The binder covers a mostly helical surface of a helix-turn-helix domain-containing protein from Fusobacterium, where leucines, isoleucines, a valine and a tyrosine lie among polar and charged side chains. It is a 91-residue minibinder that meets this surface with its first and third helices.

Target sequence: MYSKDLLELLFFEFYTKNEYIRTKLNISRQTATSYLKQLEEVGILSSEKIGKEIIYKNISLFKIAEN

Starting binder sequence: SSAPLISLIKMIAKNFTAFLELKYADSSEEKKKKLKKVKKNIRKGIAKIIKKIEEAEEEEEEEDEEANDAVVASAFSSLNSTFTAAIKALQ

The two are predicted to dock like this:
């Protein structure tokens, strides 16, 4: 059965940590941090601290859903 | 090399486009026509962003790899502008 909630979860797969970006793109920790910070500054991602981890989410998808 | 930057941009654009397809899957034919145009415009915007990154890479020849911070910032700003235009066109 096709579920809208499941598809929304799949699109949140870009919720990510520095480690995921480093592994997926094979880049240094410093480069991954720079990219994530700049994506947040332009408004494409937002960050949330959960425990010791910083999680980034694709905010453009959320804006489409609310606007 | 700029390959990781380009890969990241492609990943973000793919996720954005897939979300638009799902959000508008049950929409009217008018909205589906707009979605087709929006998807085309996203692809064109991404291609322009990638071309600018590749042109900057040729000029700098930094094989060891950080895309210039100005190039990265410009690419992400252009990506955000592309997404913003898409959102406005579908509203």
């Amino acid at each position: 059965m096709y579920s809208k909630d499941l598809l929304e979860l799949l699109f949140f797969e870009f919720y990510t940590k520095n480690e995921y970006i480093r592994t997926k793109l094979n880049i240094s920790r410093q480069t991954a941090t720079s990219y994530l910070k700049q994506l947040e500054e332009v408004g494409i991602l937002s960050s949330e601290k959960i425990g010791k981890e910083i999680i980034y989410k694709n905010i453009s998808l959320f804006k489409i859903a609310e606007n | 090399s700029s390959a990781p930057l380009i890969s990241l941009i492609k990943m973000i654009a793919k996720n954005f486009t897939a979300f638009l397809e799902l959000k508008y899957a049950d929409s009217s034919e008018e909205k589906k026509k707009k979605l087709k145009k929006v998807k085309k415009n996203i692809r064109k915007g991404i291609a322009k962003i990638i071309k600018k990154i590749e042109e900057a890479e040729e000029e700098e020849e930094e094989e060891d790899e950080e895309a210039n911070d100005a190039v990265v910032a410009s690419a992400f700003s252009s990506l955000n502008s592309t997404f913003t235009a898409a959102i406005k066109a579908l509203q």

Every structure and every change in binding here is computed, and none is measured. Each variant is made by editing the incumbent, the best binder so far, and is compared with it.

The first variant puts asparagine in place of Phe19 and glutamine in place of Phe76. Phe19, on helix 1, rests against target Leu61, Ile64 and Ala65; Phe76, on helix 3, covers target Tyr35, Gln38, Leu39 and Val42. Scored against the target, it shows a large loss in predicted affinity. No reliable bound structure emerges, probably because polar amides substitute poorly for rings on two largely nonpolar patches.

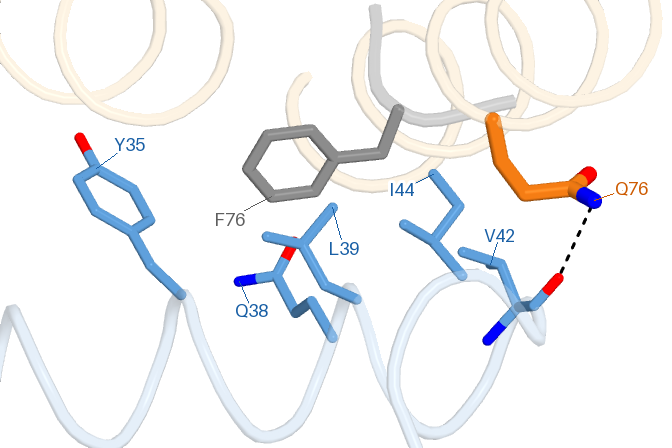
Glutamine (orange) in place of Phe76 (gray), with target Tyr35, Gln38, Leu39, Val42 and Ile44 in blue. Throughout, dashed lines are the polar contacts of just the one model drawn; only those that persist from model to model count as bonds in the text.

On helix 1 come glutamate in place of Leu8, proline in place of Phe16 and isoleucine in place of Leu20. Leu8 touches target Leu25 and Tyr35, Phe16 touches target Ser60, Leu61 and Ile64, and Leu20 shares Ile64. The prediction: a much worse binder. Its placement is uncertain, but a buried charge and a helix-breaking proline are both plausible causes.

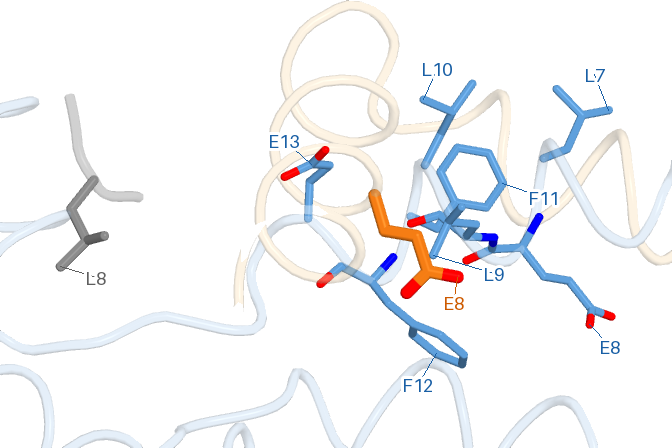
Glutamate in place of Leu8, laid onto the earlier design's pose, with target Leu7 through Glu13.

Next are methionine in place of Leu5, isoleucine in place of Phe19 and tyrosine in place of Asp69. Leu5 meets target Tyr35, Phe19 sits on the target's Leu61 patch, and Asp69, on helix 3, grazes target Ser34 and Gln38. For this variant, predicted binding is lower. Without a dependable model of the complex, contacts cannot explain why.

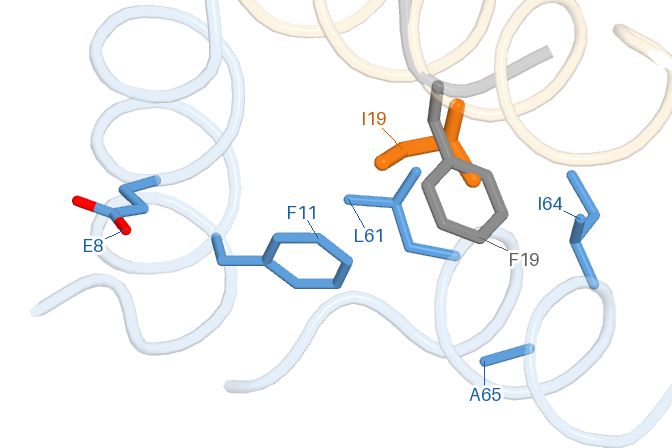
Isoleucine in place of Phe19, with target Phe11, Leu61, Ile64 and Ala65.

This variant has phenylalanine in place of Ala18, methionine in place of Leu22 and tyrosine in place of Phe83. On helix 1, Ala18 has no lasting partner and Leu22 touches target Tyr2 and Leu7; Phe83, on helix 3, skims target Ser60. With these edits, the binder is expected to bind about as before. Phe18 reaches target Leu10 and Tyr83 meets target Ile44 and Ser60, while Met22 keeps only Leu7. Gains and losses may cancel, and the starting design remains the incumbent.

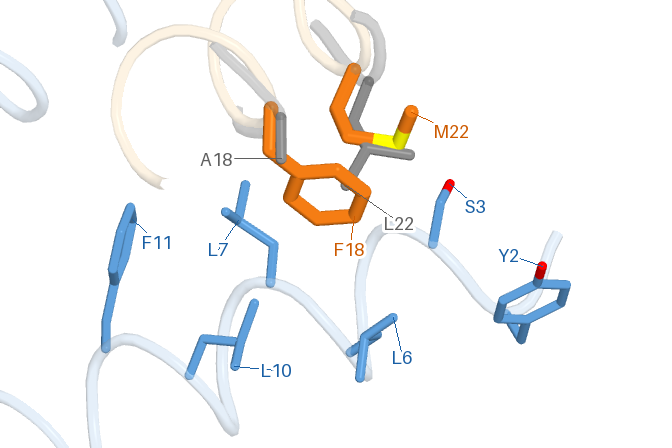
Methionine in place of Leu22 and phenylalanine in place of Ala18, with target Tyr2, Leu7 and Leu10.

Glutamate in place of Met11, asparagine in place of Val72 and tyrosine in place of Ile87 alter both helices. Met11 lies against target Lys24, Val72 against target Tyr35 and Gln38, and Ile87 against target Ile64. The variant scores as a loss in predicted affinity. Glu11 forms a salt bridge with Lys24 and touches target Phe14, and Tyr87 keeps Ile64, but Asn72 loses Gln38. The new ion pair may not repay the loss of nonpolar side chains.

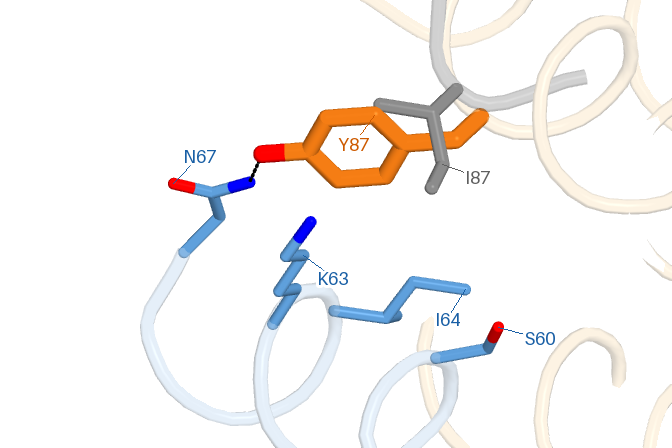
Tyrosine in place of Ile87, with target Ser60, Lys63, Ile64 and Asn67.

Arginine in place of Ser7 is paired with serine in place of Ala85. Ser7, on helix 1, only brushes target Leu25, and Ala85, on helix 3, makes no regular contact. The prediction: a better binder, and the new incumbent. Arg7 hydrogen-bonds to the backbone of Leu25, while Ser85 finds no partner. Arginine's reach is a likely explanation, though neither edit is tested alone.

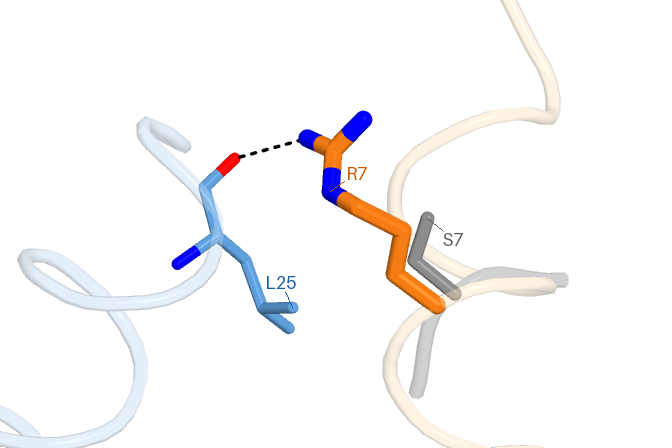
Arginine in place of Ser7, with target Leu25.

Now come methionine in place of Pro4 and leucine in place of Glu66. Pro4, early in helix 1, touches target Ile27, and Glu66, on helix 3, touches target Thr31. For this pair, computed binding is much lower. Met4 keeps Ile27, Leu66 merely grazes target Tyr35, Arg7 loses its hydrogen bond, and contacts around target Phe14 rearrange. This suggests that helix 1 shifts.

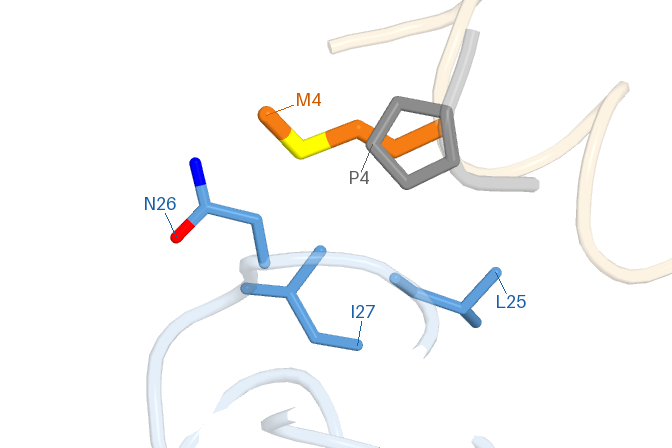
Methionine in place of Pro4, with target Leu25, Asn26 and Ile27.

Helix 3 takes threonine in place of Val72, which touches target Tyr35 and Gln38, and asparagine in place of Ser81, which has no consistent contact. By prediction, the binder may well bind much as before, and the incumbent stays. Thr72 keeps both partners, probably because it shares valine's branched shape. Asn81 remains unengaged, and binder Leu22 picks up target Leu10.

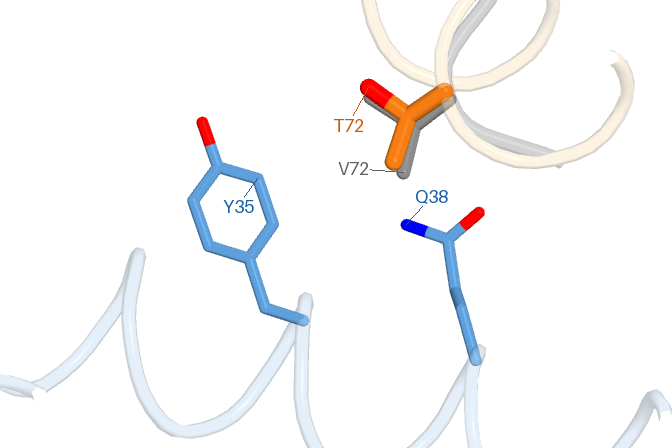
Threonine in place of Val72, with target Tyr35 and Gln38.

Valine in place of Pro4 and isoleucine in place of Phe76 change the residues facing target Ile27 and the target patch from Tyr35 to Val42, respectively. Scored against the target, the variant shows a large loss in computed affinity. No trustworthy pose results. Both replacements branch close to the backbone, which may fit these sites poorly.

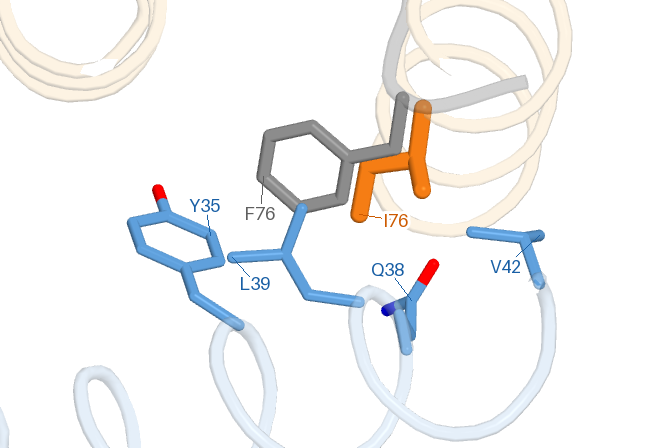
Isoleucine in place of Phe76, with target Tyr35, Gln38, Leu39 and Val42.

Another variant has tyrosine in place of Leu5, valine in place of Phe16 and serine in place of Val72. Leu5 and Val72 share target Tyr35, while Phe16 spans target Ser60, Leu61 and Ile64. The modelled result: a far worse binder. Its position is unresolved; the smaller side chains at 16 and 72 may leave gaps under both helices.

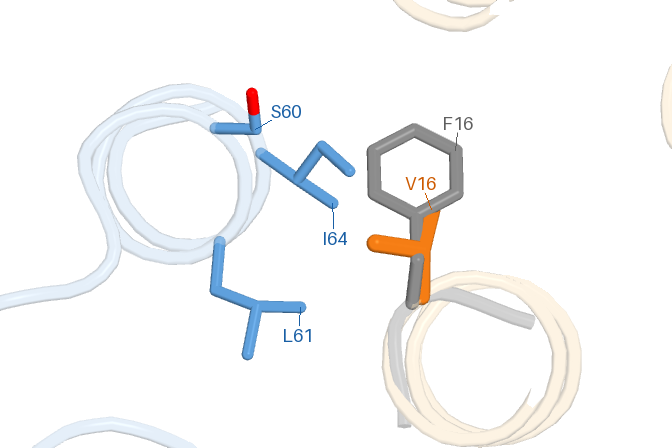
Valine in place of Phe16, with target Ser60, Leu61 and Ile64.

Valine in place of Pro4 returns, with arginine in place of Lys23 and asparagine in place of Ser77. Pro4 touches target Ile27, Lys23 on helix 1 hydrogen-bonds to the target backbone at Ile64 and Asn67, and Ser77 on helix 3 skims target Val42. For these edits, predicted binding is far lower. No clear pose emerges. Suspicion falls on losing Pro4, a feature of three large losses, though never the sole edit.

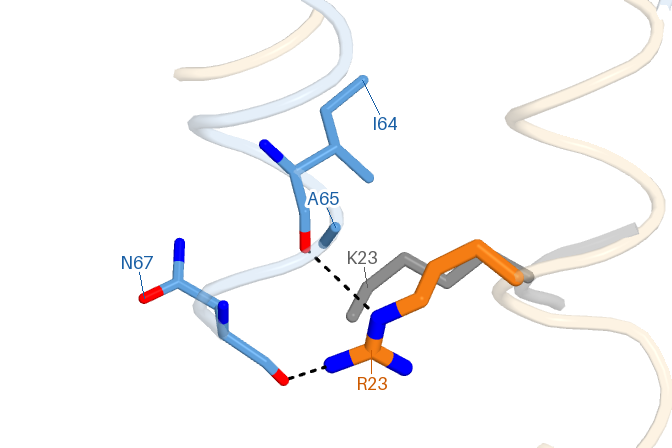
Arginine in place of Lys23, with target Ile64, Ala65 and Asn67.

Helix 3 receives lysine in place of Ala73, leucine in place of Phe76 and asparagine in place of Thr84. The Ala73 backbone hydrogen-bonds to target Gln38, Phe76 covers the patch around target Leu39, and Thr84 has no stable partner. With these edits, the binder is predicted to bind more avidly, and it becomes the incumbent. Lys73 keeps the backbone bond, and Leu76 gives up target Tyr35 but holds Gln38, Leu39 and Val42. Asn84 hydrogen-bonds to target Lys63, binder Leu8 reaches Leu39, and binder Lys23 adds a bond to the backbone of target Ala65. Closer seating around the smaller leucine and the added bonds could both contribute.

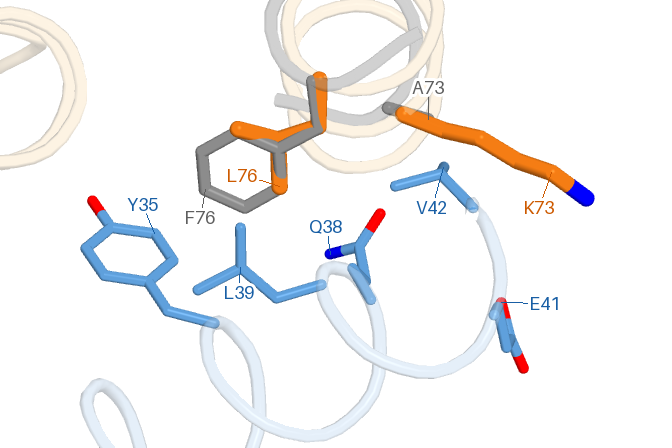
Leucine in place of Phe76 and lysine in place of Ala73, with target Tyr35, Gln38, Leu39, Glu41 and Val42.

Leucine in place of Phe19 comes with glutamine in place of Lys23 and tyrosine in place of Asn84. Phe19 touches target Phe14, Leu61, Ile64 and Ala65, Lys23 bonds to the target's C-terminal backbone, and Asn84 bonds to target Lys63. The variant scores as a large loss in predicted affinity. Leu19 trades Ile64 and Ala65 for target Leu10, and neither Gln23 nor Tyr84 keeps the hydrogen bonds. The hold on the target's C-terminal end seems to loosen.

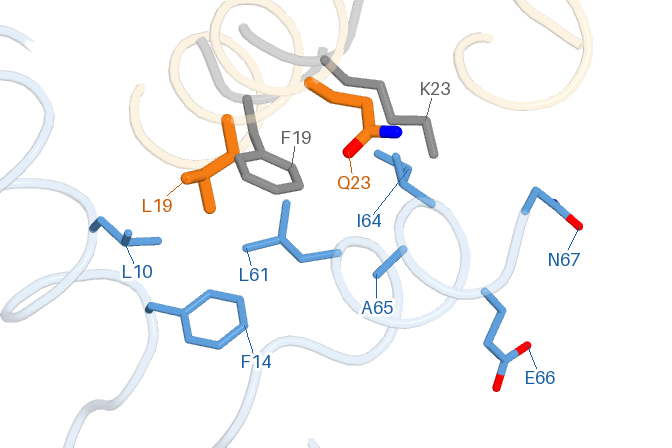
Leucine in place of Phe19 and glutamine in place of Lys23, with target Leu10, Phe14, Leu61, Ile64 and Asn67.

Next are valine in place of Leu8, phenylalanine in place of Val72 and phenylalanine in place of Leu76. Between them, the old residues cover target Leu25, Tyr35, Gln38, Leu39 and Val42. The prediction: a much worse binder, with no settled pose. Phe76 is accommodated in earlier designs, so crowding by a second ring or the shortening at position 8 seems a likelier cause.

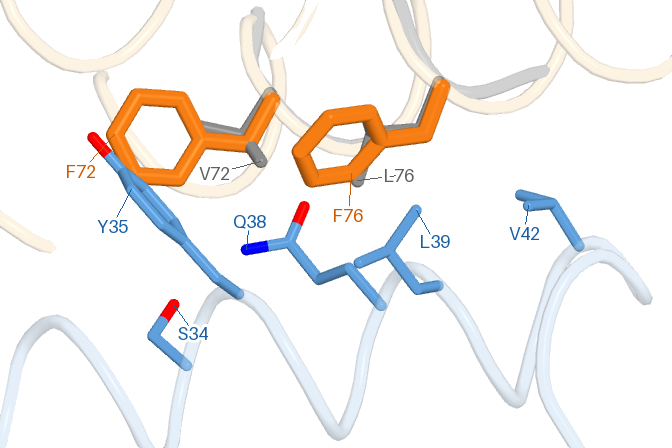
Phenylalanine in place of both Leu76 and Val72, with target Tyr35, Gln38, Leu39 and Val42.

This variant carries threonine in place of Asn15, arginine in place of Asp69 and tryptophan in place of Leu79. Asn15, on helix 1, hydrogen-bonds to target Glu13; on helix 3, Asp69 grazes target Ser34 and Gln38, and Leu79 touches target Ile44. For these edits, modelled binding is lower. Thr15 and Trp79 keep those partners and Arg69 leans on Gln38, but binder Ile12 moves from target Leu39 to Ile44, and binder Lys23 loses its bond to target Ala65. The bulky tryptophan may disturb the packing.

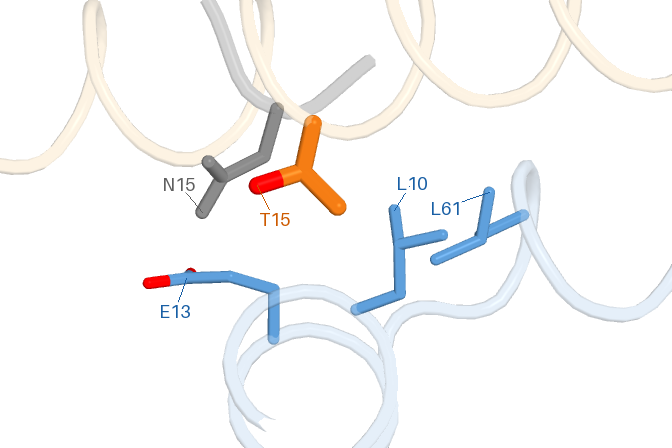
Threonine in place of Asn15, with target Leu10, Glu13 and Leu61.

Glutamine in place of Lys73 is paired with asparagine in place of Leu76. The Lys73 backbone bonds to target Gln38, and Leu76 lies against target Gln38, Leu39 and Val42. With this pair, the binder is expected to bind far less avidly. It cannot be placed with confidence. As with glutamine earlier, a polar amide at 76 probably suits this greasy patch badly.

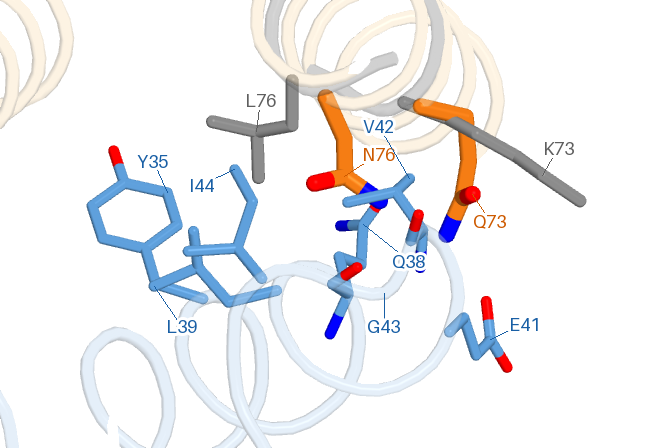
Asparagine in place of Leu76 and glutamine in place of Lys73, laid onto the earlier design's pose, with target Gln38, Leu39, Glu41 and Val42.

Methionine in place of Phe19 joins tyrosine in place of Asp69 and threonine in place of Val72. Phe19 touches target Phe14, Leu61, Ile64 and Ala65, Asp69 hardly reaches the target, and Val72 meets target Tyr35 and Gln38. Scored against the target, the variant shows a gain in predicted affinity and becomes the incumbent. Met19 keeps all but Ala65, and Thr72 keeps both partners. Tyr69 rests on Gln38 and hydrogen-bonds to target Glu41, which also gains a salt bridge with binder Lys73, while the backbone of binder Leu5 bonds to Tyr35. These polar links plausibly help, although Tyr69 also appears in an earlier loss, with different companions.

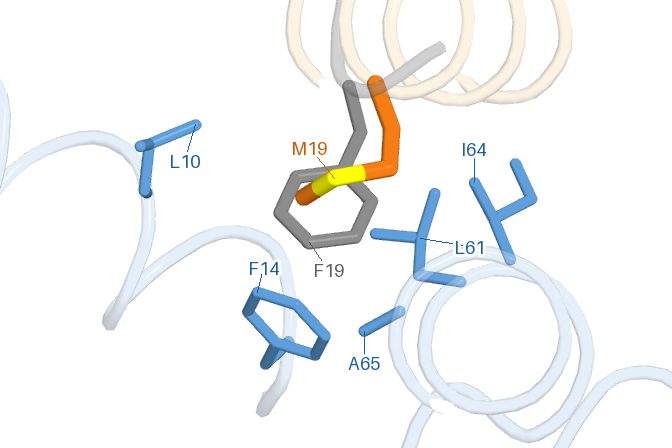
Methionine in place of Phe19, with target Phe14, Leu61, Ile64 and Ala65.

Valine in place of Leu5, tryptophan in place of Arg7 and asparagine in place of Tyr69 alter residues that hydrogen-bond to target Tyr35, Leu25 and Glu41, respectively. The computed result: a far worse binder. Those bonds all disappear, which likely contributes, and binder Leu8 leaves target Leu39. Val5 still touches Tyr35 and Trp7 lies on target Lys24 and Leu25, apparently without making up the difference.

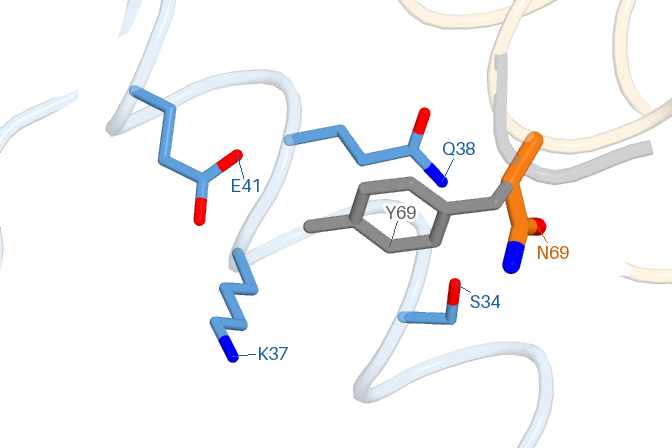
Asparagine in place of Tyr69, with target Ser34, Lys37, Gln38 and Glu41.

Leucine in place of Ile12 comes with glutamine in place of Asn15 and aspartate in place of Ile87. Ile12 touches target Leu39, Asn15 bonds to target Glu13, and Ile87 rests on target Lys63 and Ile64. For this variant, predicted binding is higher, and the edits are kept. Leu12 and Gln15 retain their partners, while Asp87 only brushes target Lys63, Ile64 and Asn67. The contacts do not explain the gain; leucine and glutamine may stabilize helix 1, or aspartate may be drawn to the charge on Lys63.

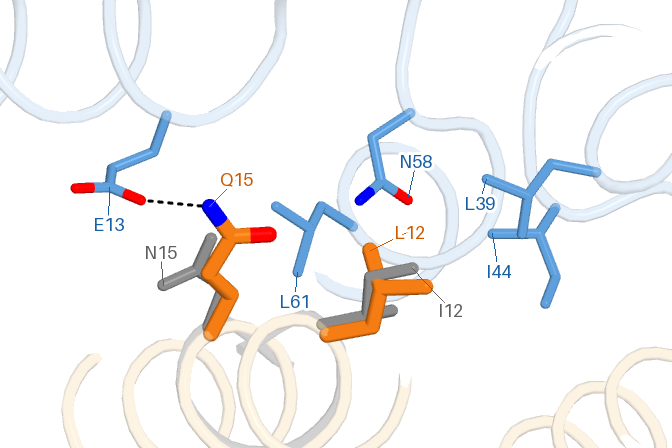
Glutamine in place of Asn15 and leucine in place of Ile12, with target Glu13, Leu39, Ile44 and Leu61.

This incumbent is the best design overall, with a confidently modelled interface and far better predicted binding than the start. It carries forward Arg7, Leu12, Gln15, Met19, Tyr69, Thr72, Lys73, Leu76, Asn84, Ser85 and Asp87.

Final binder sequence: SSAPLIRLIKMLAKQFTAMLELKYADSSEEKKKKLKKVKKNIRKGIAKIIKKIEEAEEEEEEEDEEANYAVTKSALSSLNSTFNSADKALQ

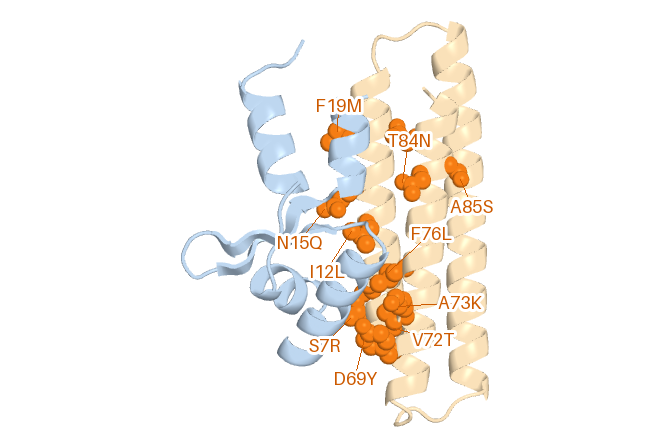
The whole final complex, target in pale blue and binder in pale orange, with side chains that differ from the start as orange spheres.

Although grouped edits leave each position's share uncertain, the predictions favor a nonpolar core spread over two helices. Binder leucines at 5, 8, 12, 76 and 79 cover the area around target Tyr35, Leu39, Val42 and Ile44, while binder Phe16, Leu20 and a methionine or phenylalanine at 19 cover the target's Leu61 and Ile64 patch. Position 72 suits a small branched residue, valine or threonine. Around this core, they favor proline at 4 and polar side chains with specific partners: Arg7, Lys23 and Asn80 for the target backbone, a hydrogen-bond donor at 15 for target Glu13, and Tyr69 and Lys73 for target Glu41. They disfavor variants that replace Pro4 or Lys23, shrink 8 or 16, put a charge at 8 or proline at 16, bring asparagine, isoleucine or leucine to 19, place an amide or isoleucine at 76, or add large rings at 72 or 79.